Biochemist: The target is the ferric uptake regulator (Fur) of Leeuwenhoekiella palythoae: MNSSEHILLNSKLRPTAMRILIFSFLRKHRQALTITDIESEFQKVSRSTVLRTIKTFEKKGLIHAIIDDSKYLKYALNDPNQPEHQNHLHLNCLSCNHTYCMYNYTLPQISIPPRYHVKTTQILVKGICDICQIK

The starting binder is a nanobody, numbered sequentially rather than by an antibody scheme: QVQLVESGGGLVQAGGSLRLSCAASGFTIKNRFMYWYRQAPGKEREWVAAISSDGGTTEYADSVKGRFTISRDNAKNTVYLQMNSLKPEDTAVYYCYVAWPFDYWGQGTQVTVSA

Structure prediction before any mutation:
């Protein structure tokens, strides 16, 4: 039995083999992944299939895109207990260039002039990740 | 930090019963599927049971259907496994597991069923 299958069904997605494989791969890695990272894992899957699958996951609220200083978008899992308006803290590691979504962290309160209606806040922190600190 | 702590394991005679508990901390089990797995000596870890986020759907491995019941108490942030009609083949370390966002495993609790 596959836990990715349950998550996909709960999100009203038919759990095709491709969706299970790609979603399971995303769940396997703590760092956010590029489309190229996903393509590299699956030999016979076209880039267009990967892109379509990722867009479907994003539309269903399973993942979100991260823009760090790198050339390509990265994608990270959403926590179902942190609604879409949740603030996201992301760490970009200067040593390995991986980007991590920091779950279960409280973001600092940021003062925005009252005339603006804030929908989301994302904070990118640059530093050295726990794995690279050990090396 | 995210933790799953199993309890309630022990030694029991065949035909007996045990109730396992899995207390979660550092996250809420609400809105998440919760799972029990087990690992017998020298074998791969195998799935035992799953329960949906609201408790409305339960699933069981064929080897435990009709004998084991998974349940949850979201207010206590706890998942249970009621094990009845235990057999020596049920001897294993039992693990609580959650899959979202990443894989989190408990430390396990030993269940030993003597003939």
């Amino acid at each position: 039995m596959n836990s990715s299958e349950h998550i996909l069904l709960n999100s009203k997605l038919r759990p095709t083999a491709m969706r299970i494989l790609i979603f399971s791969f995303l769940r396997k890695h703590r760092q956010a992944l590029t489309i190229t990272d996903i393509e590299s894992e699956f030999q016979k899957v076209s880039r267009s299939t990967v892109l379509r699958t990722i867009k479907t996951f994003e539309k269903k609220g399973l993942i979100h895109a991260i823009i760090d200083d790198s050339k390509y978008l990265k994608y990270a899992l959403n926590d179902p207990n942190q609604p879409e308006h949740q603030n996201h803290l992301h760490l970009n590691c200067l040593s390995c260039n991986h980007t991590y979504c920091m779950y279960n962290y409280t973001l600092p309160q940021i003062s925005i002039p009252p005339r603006y209606h804030v929908k989301t806040t994302q904070i990118l922190v640059k530093g050295i990740c726990d794995i690279c600190q050990i090396k | 930090q995210v933790q799953l702590v199993e309890s309630g394991g022990g030694l029991v005679q065949a035909g007996g019963s045990l109730r396992l508990s899995c207390a979660a901390s550092g996250f809420t089990i609400k809105n998440r599927f919760m799972y029990w797995y087990r690992q017998a000596p020298g074998k791969e870890r195998e799935w035992v049971a799953a329960i949906s986020s609201d408790g409305g759907t339960t699933e069981y491995a064929d080897s435990v259907k009709g004998r084991f019941t998974i349940s949850r108490d979201n207010a206590k942030n706890t998942v249970y496994l009621q094990m009845n009609s235990l057999k020596p083949e049920d001897t294993a370390v039992y693990y609580c597991y959650v899959a979202w966002p990443f894989d989190y495993w408990g430390q396990g609790t030993q269940v030993t069923v003597s003939a």

Where does it sit?

Structural biologist: Its CDR1 reaches the target's N-terminal helix at H6 and N10, and the target loop around P80 and N81. CDR3 meets a hydrophobic surface of target I7, L62, L77 and Y103, beside the charged R27. All structures and outcomes here are computed, so every statement about binding is a prediction, not a measurement.

Biochemist: With the start as the running best, what does F27Y in CDR1 do?

Structural biologist: It scores below the start. Binder F27 has no stable target contact, and the variant cannot be placed reliably, so contacts don't explain the cost of the added hydroxyl.

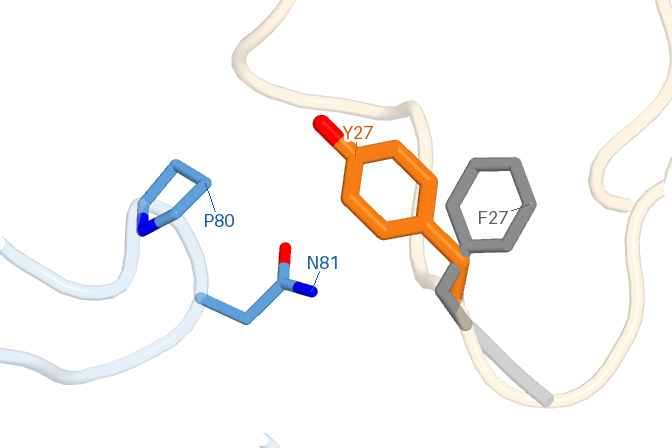
F27Y near target P80 and N81, with the old side chain gray, the new one orange and target residues blue. Here and below, any dashes link polar atoms that lie close in one sampled model; some don't hold up in repeat predictions, and the text doesn't count them.

Biochemist: What about T28Y and R32A in CDR1, with F102D and D103Y in CDR3?

Structural biologist: The modelled interaction gets far weaker. Originally, binder T28 contacts target N81, R32 and D103 form salt bridges to target D79 and R27, and F102 lies against target L77 and Y103. The new arrangement is uncertain, but removing both bridges and putting a carboxylate beside a hydrophobic surface are plausible costs.

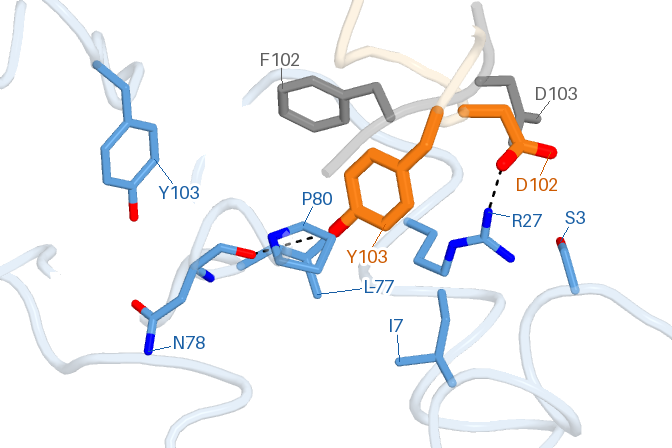
F102D and D103Y, with target R27, L77 and Y103.

Biochemist: And Y35F, A50V, A99G and P101T, across all three CDRs?

Structural biologist: That scores far below the start, with no dependable pose. Binder Y35 loses the hydroxyl that bonds to target H6, which A50 only grazes. A99's backbone bonds to target R27 and P101 rests on target L77, so glycine and threonine might loosen a loop that needs its shape. No single mutation can be blamed.

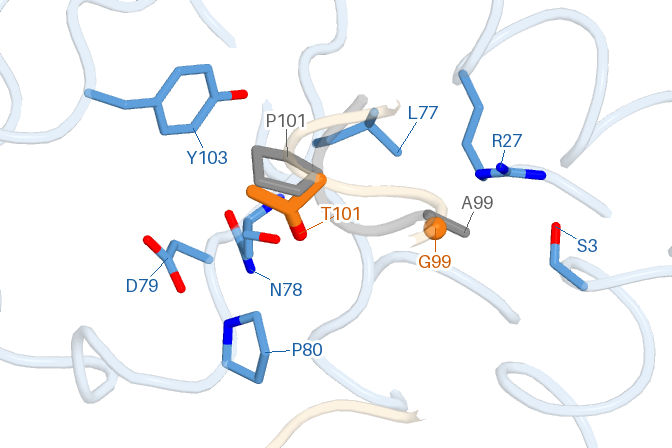
P101T and A99G laid onto the earlier design's pose, near target R27, L77 and Y103.

Biochemist: How do T28S, N31Y and F33L in CDR1 fare with S53N in CDR2?

Structural biologist: They weaken the modelled interaction. In the start, binder T28 and N31 hydrogen-bond to target N81, F33 covers target H6 and N10, and S53 skims that N10. Leucine may cover the helix less well than a ring, though the variant's placement is too doubtful to tell.

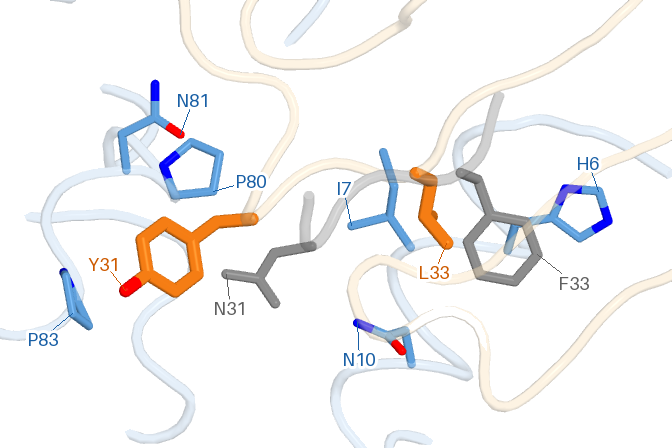
N31Y and F33L, with target H6, N10 and N81.

Biochemist: Suppose CDR1 takes F33W and Y35R, and CDR3 takes Y97M and A99S?

Structural biologist: The variant scores below the start. Binder F33 and Y35 originally lie against target H6, while Y97 and the A99 backbone bond to target R27. Methionine lacks tyrosine's hydroxyl, and arginine replaces a ring with a flexible charge. Either could matter, but the new contacts are unresolved.

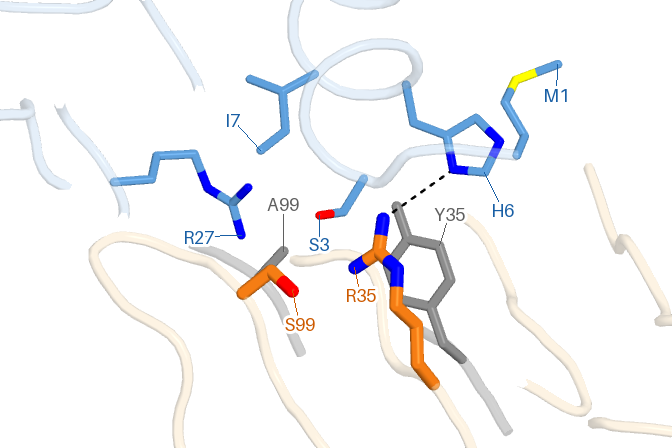
Y35R and A99S, with target S3, H6 and R27.

Biochemist: What does N31T do alone in CDR1?

Structural biologist: The modelled interaction gets weaker. Binder N31 hydrogen-bonds to target N81, and the shorter, branched threonine may not reach. Without a trustworthy pose, that remains a guess.

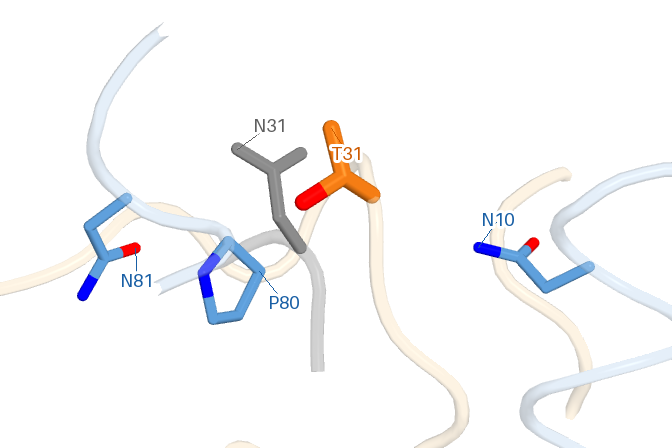
N31T near target N10, P80 and N81.

Biochemist: What if F27Y comes with W100Y in CDR3?

Structural biologist: That scores above the start and becomes the running best. Binder Y100 keeps tryptophan's contacts with target I7, L62, P80 and the N78 backbone, adds target F23, and hydrogen-bonds to the L62 backbone. Binder Y27 now rests on target P80, although the R32 salt bridge goes. Only W100Y separates this variant from F27Y alone, so tyrosine is preferred at 100 here, probably because it serves both the hydrophobic surface and its polar backbone.

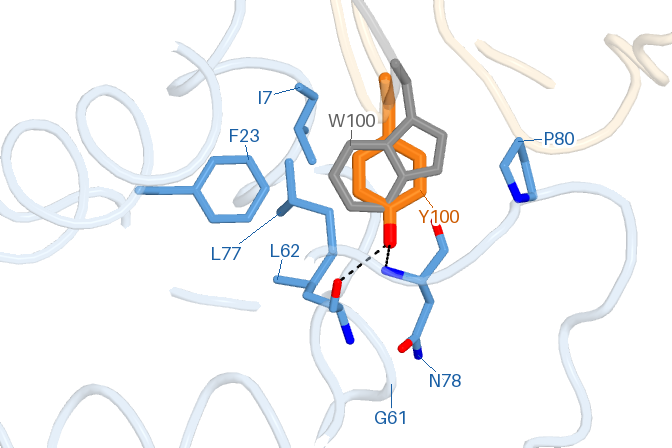
W100Y among target I7, F23, L62 and N78.

Biochemist: Carrying both forward, what about Y27N?

Structural biologist: It scores far below the running best. No reliable pose emerges, but a small amide is probably a poor substitute for a ring lying against target P80.

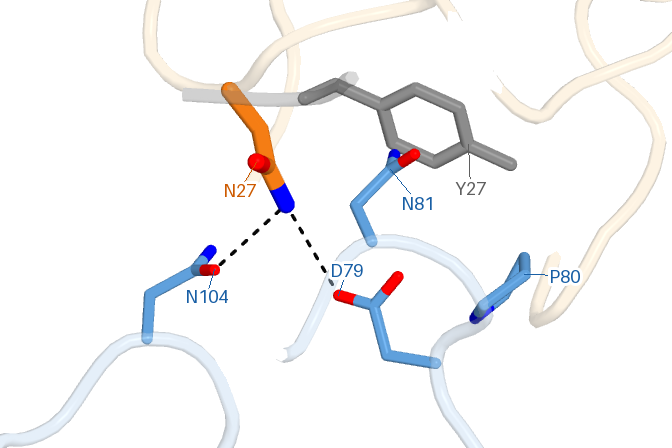
Y27N near target P80 and N81.

Biochemist: And Y100W with F102I, both in CDR3?

Structural biologist: The modelled interaction becomes much weaker. Position 100 gives up the tyrosine that bonds to the target's L62 backbone, and 102 loses the ring against target R30, L77 and Y103. The reversion fits the earlier comparison; isoleucine's share is unknown, as is the new geometry.

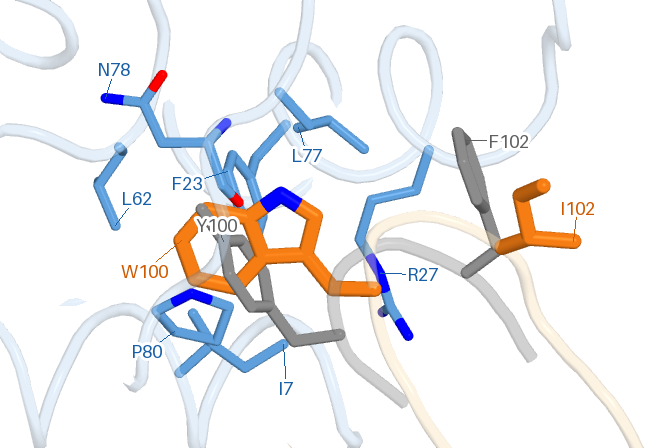
Y100W and F102I, with target F23, R27, L62 and L77.

Biochemist: What happens with Y97D and Y100K in that loop?

Structural biologist: They score far below the running best, leaving the placement uncertain. Binder Y97 had bonded to target R27, which aspartate may be too short to reach. Lysine at 100 would bring a charge among target I7, F23 and L62, where shedding its water is likely costly.

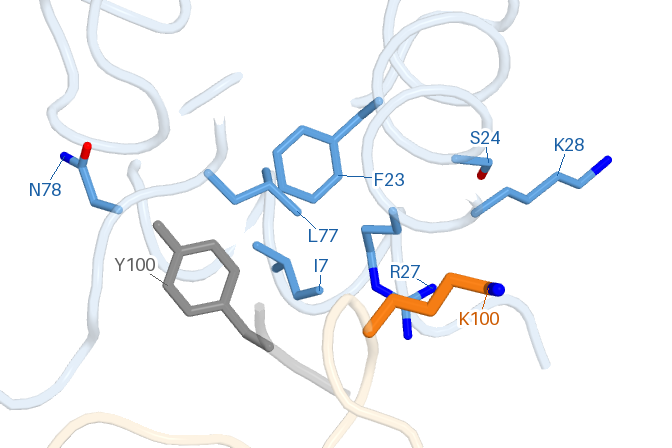
Y100K laid onto the earlier design's pose, near target I7, F23 and R27.

Biochemist: How about G26K, T28V and R32N in CDR1, plus F102Y?

Structural biologist: The modelled interaction gets stronger, and all four join the running best. Binder Y102 keeps the ring's contacts, adds target R27 and hydrogen-bonds to the target's H29 backbone. Around target N81, V28 packs where threonine hydrogen-bonded, N32 makes a bond that arginine did not, and K26 loses glycine's backbone bond. Binder Y27 also shifts from target P80 to N81 and Q82. The credit belongs to the set.

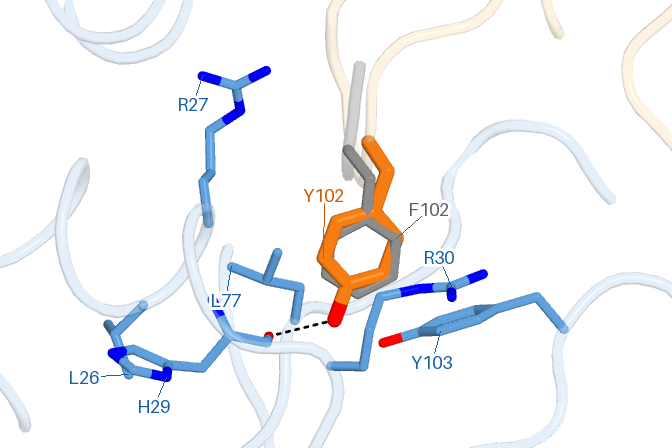
F102Y among target R27, H29, R30, L77 and Y103.

Biochemist: Then Y97H, Y102R, D103G and Y104I, all in CDR3?

Structural biologist: This variant scores far below the running best and has no convincing pose. Binder Y97 and Y104 were only marginal contacts. The likelier costs are losing D103's salt bridge to target R27 and replacing the Y102 ring with a positive charge beside target R27 and R30.

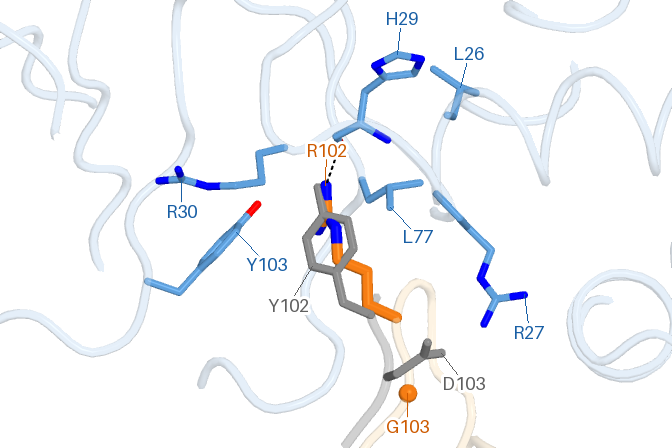
Y102R and D103G, with target R27, H29 and R30.

Biochemist: What about F33I, Y35F, A50I and Y97K, spread over the CDRs?

Structural biologist: They score about level with the running best and are not kept. Binder I33 still covers target H6 and N10, and F35 stays against H6 without the hydrogen bond. I50 now presses on that histidine too, and K97 bonds to target S3. Gains and losses may cancel.

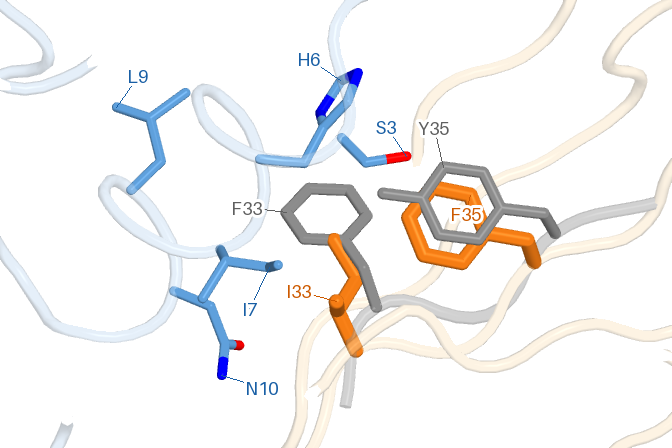
F33I and Y35F, with target S3, H6 and N10.

Biochemist: And F33Y by itself in CDR1?

Structural biologist: It strengthens the modelled interaction and is carried forward. Binder Y33 lies on target H6 and N10 just as phenylalanine did, so local contacts don't explain the gain. Elsewhere, binder Y27 returns to target P80, and the K26 and V28 backbones bond to target N81, while V2 loses its contact there. A better seating of CDR1 may be responsible.

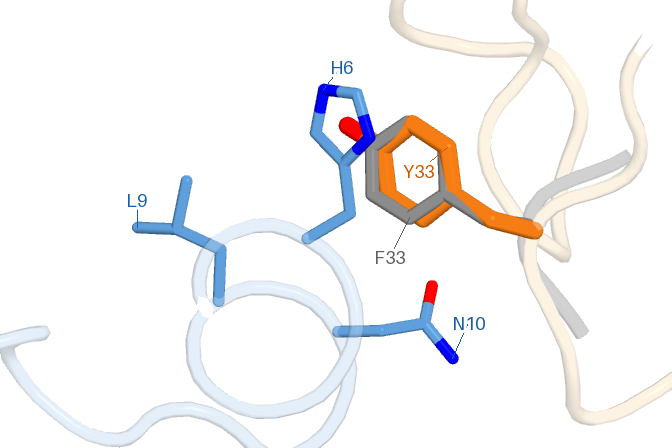
F33Y beside target H6, L9 and N10.

Biochemist: What does the reversion Y27F do now?

Structural biologist: It scores far below the running best. Binder Y27 rested on target P80, whereas F27 only brushes target N81. Binder K26 loses its bond to N81, and P101 its contact with P80. The hydroxyl seems to help position the loop, but only in context, since tyrosine was unfavorable in the starting design.

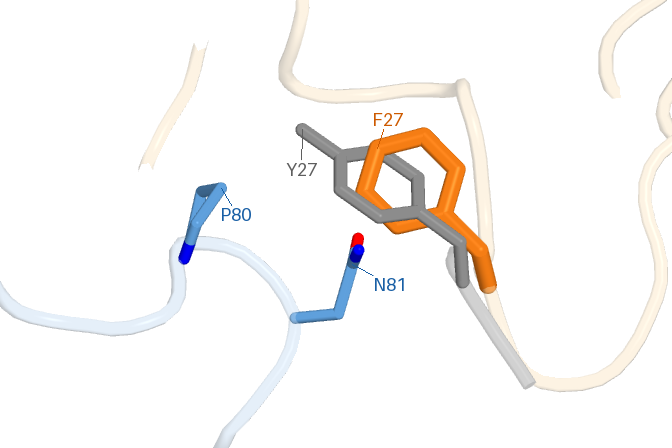
Y27F beside target P80 and N81.

Biochemist: What of Y27R and Y35R in CDR1, with P101L and Y102F in CDR3?

Structural biologist: The modelled interaction weakens sharply. The arginines replace rings that lay on target P80 and H6, leucine removes proline's rigidity next to target L77, and phenylalanine lacks a hydroxyl to bond with target Y103. The new pose is unclear, and these effects can't be separated.

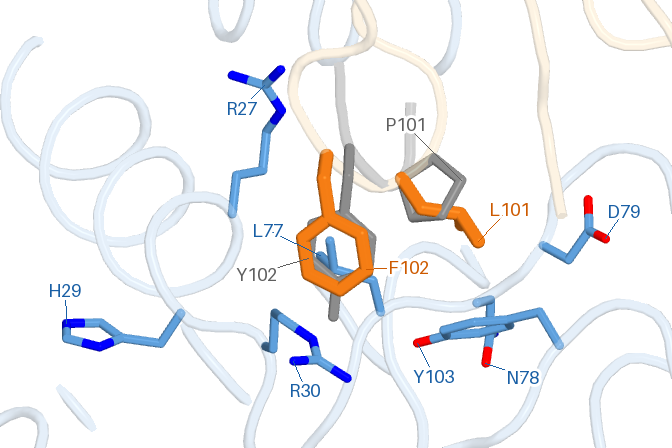
Y102F and P101L, with target R27, R30, L77 and Y103.

Biochemist: And P101Q on its own?

Structural biologist: It scores far below the running best. Glutamine keeps proline's contacts with target L77 and Y103 but not P80. Binder Y27 also leaves P80, and the backbone bond to target R27 passes from binder A99 to Y100. Proline probably holds CDR3 in a shape that supports its neighbors.

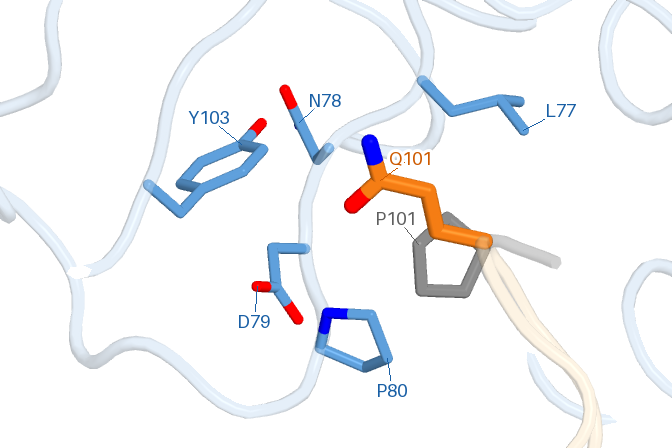
P101Q among target L77, P80 and Y103.

Biochemist: What does Y35S do in CDR1?

Structural biologist: The modelled interaction gets weaker. Binder Y35 both lies against target H6 and hydrogen-bonds to it, while serine scarcely reaches. The ring may matter more than the hydroxyl, since phenylalanine was tolerated in one combination, though not in another.

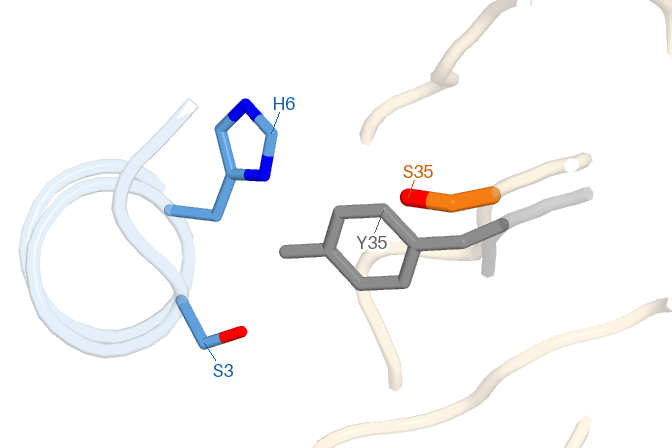
Y35S near target S3 and H6.

Biochemist: Which design comes out best overall?

Structural biologist: The one carrying G26K, F27Y, T28V, R32N, F33Y, W100Y and F102Y. It scores far above the start, with a confidently predicted interface: QVQLVESGGGLVQAGGSLRLSCAASKYVIKNNYMYWYRQAPGKEREWVAAISSDGGTTEYADSVKGRFTISRDNAKNTVYLQMNSLKPEDTAVYYCYVAYPYDYWGQGTQVTVSA

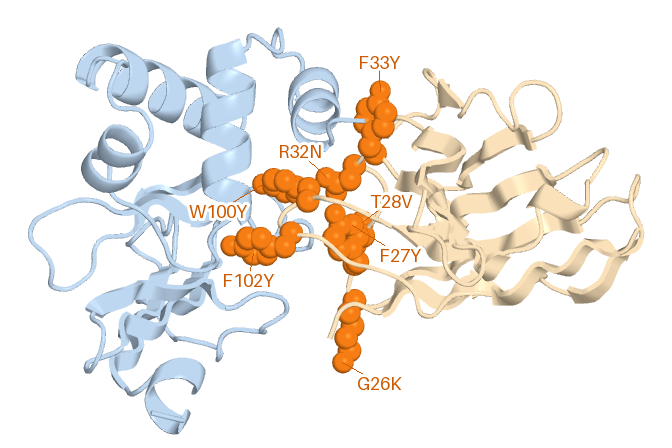
The whole final complex, with the target pale blue, the binder pale orange and side chains that differ from the start as orange spheres.

Biochemist: So what does this target want from a binder?

Structural biologist: The predictions favor rings that combine packing with hydrogen bonding. In CDR3, that means Y100 against target I7, F23 and L62, bonding to the L62 and N78 backbones, and Y102 against target R27, R30, L77 and Y103. A rigid P101 belongs between them. Binder D103 supplies an acid for target R27, although neither 102 nor 103 is ever changed alone.

In CDR1, they favor Y27 on target P80 once the other mutations are present, with nearby backbone bonds to target N81. The target helix at H6 and N10 suits Y33 and an aromatic side chain at 35.

They argue against shrinking binder positions 27 or 35 and against replacing P101. Less certainly, because the evidence comes from combined mutations, they also disfavor removing the acid at 103 or putting charges in place of the rings at 27, 35, 100 and 102.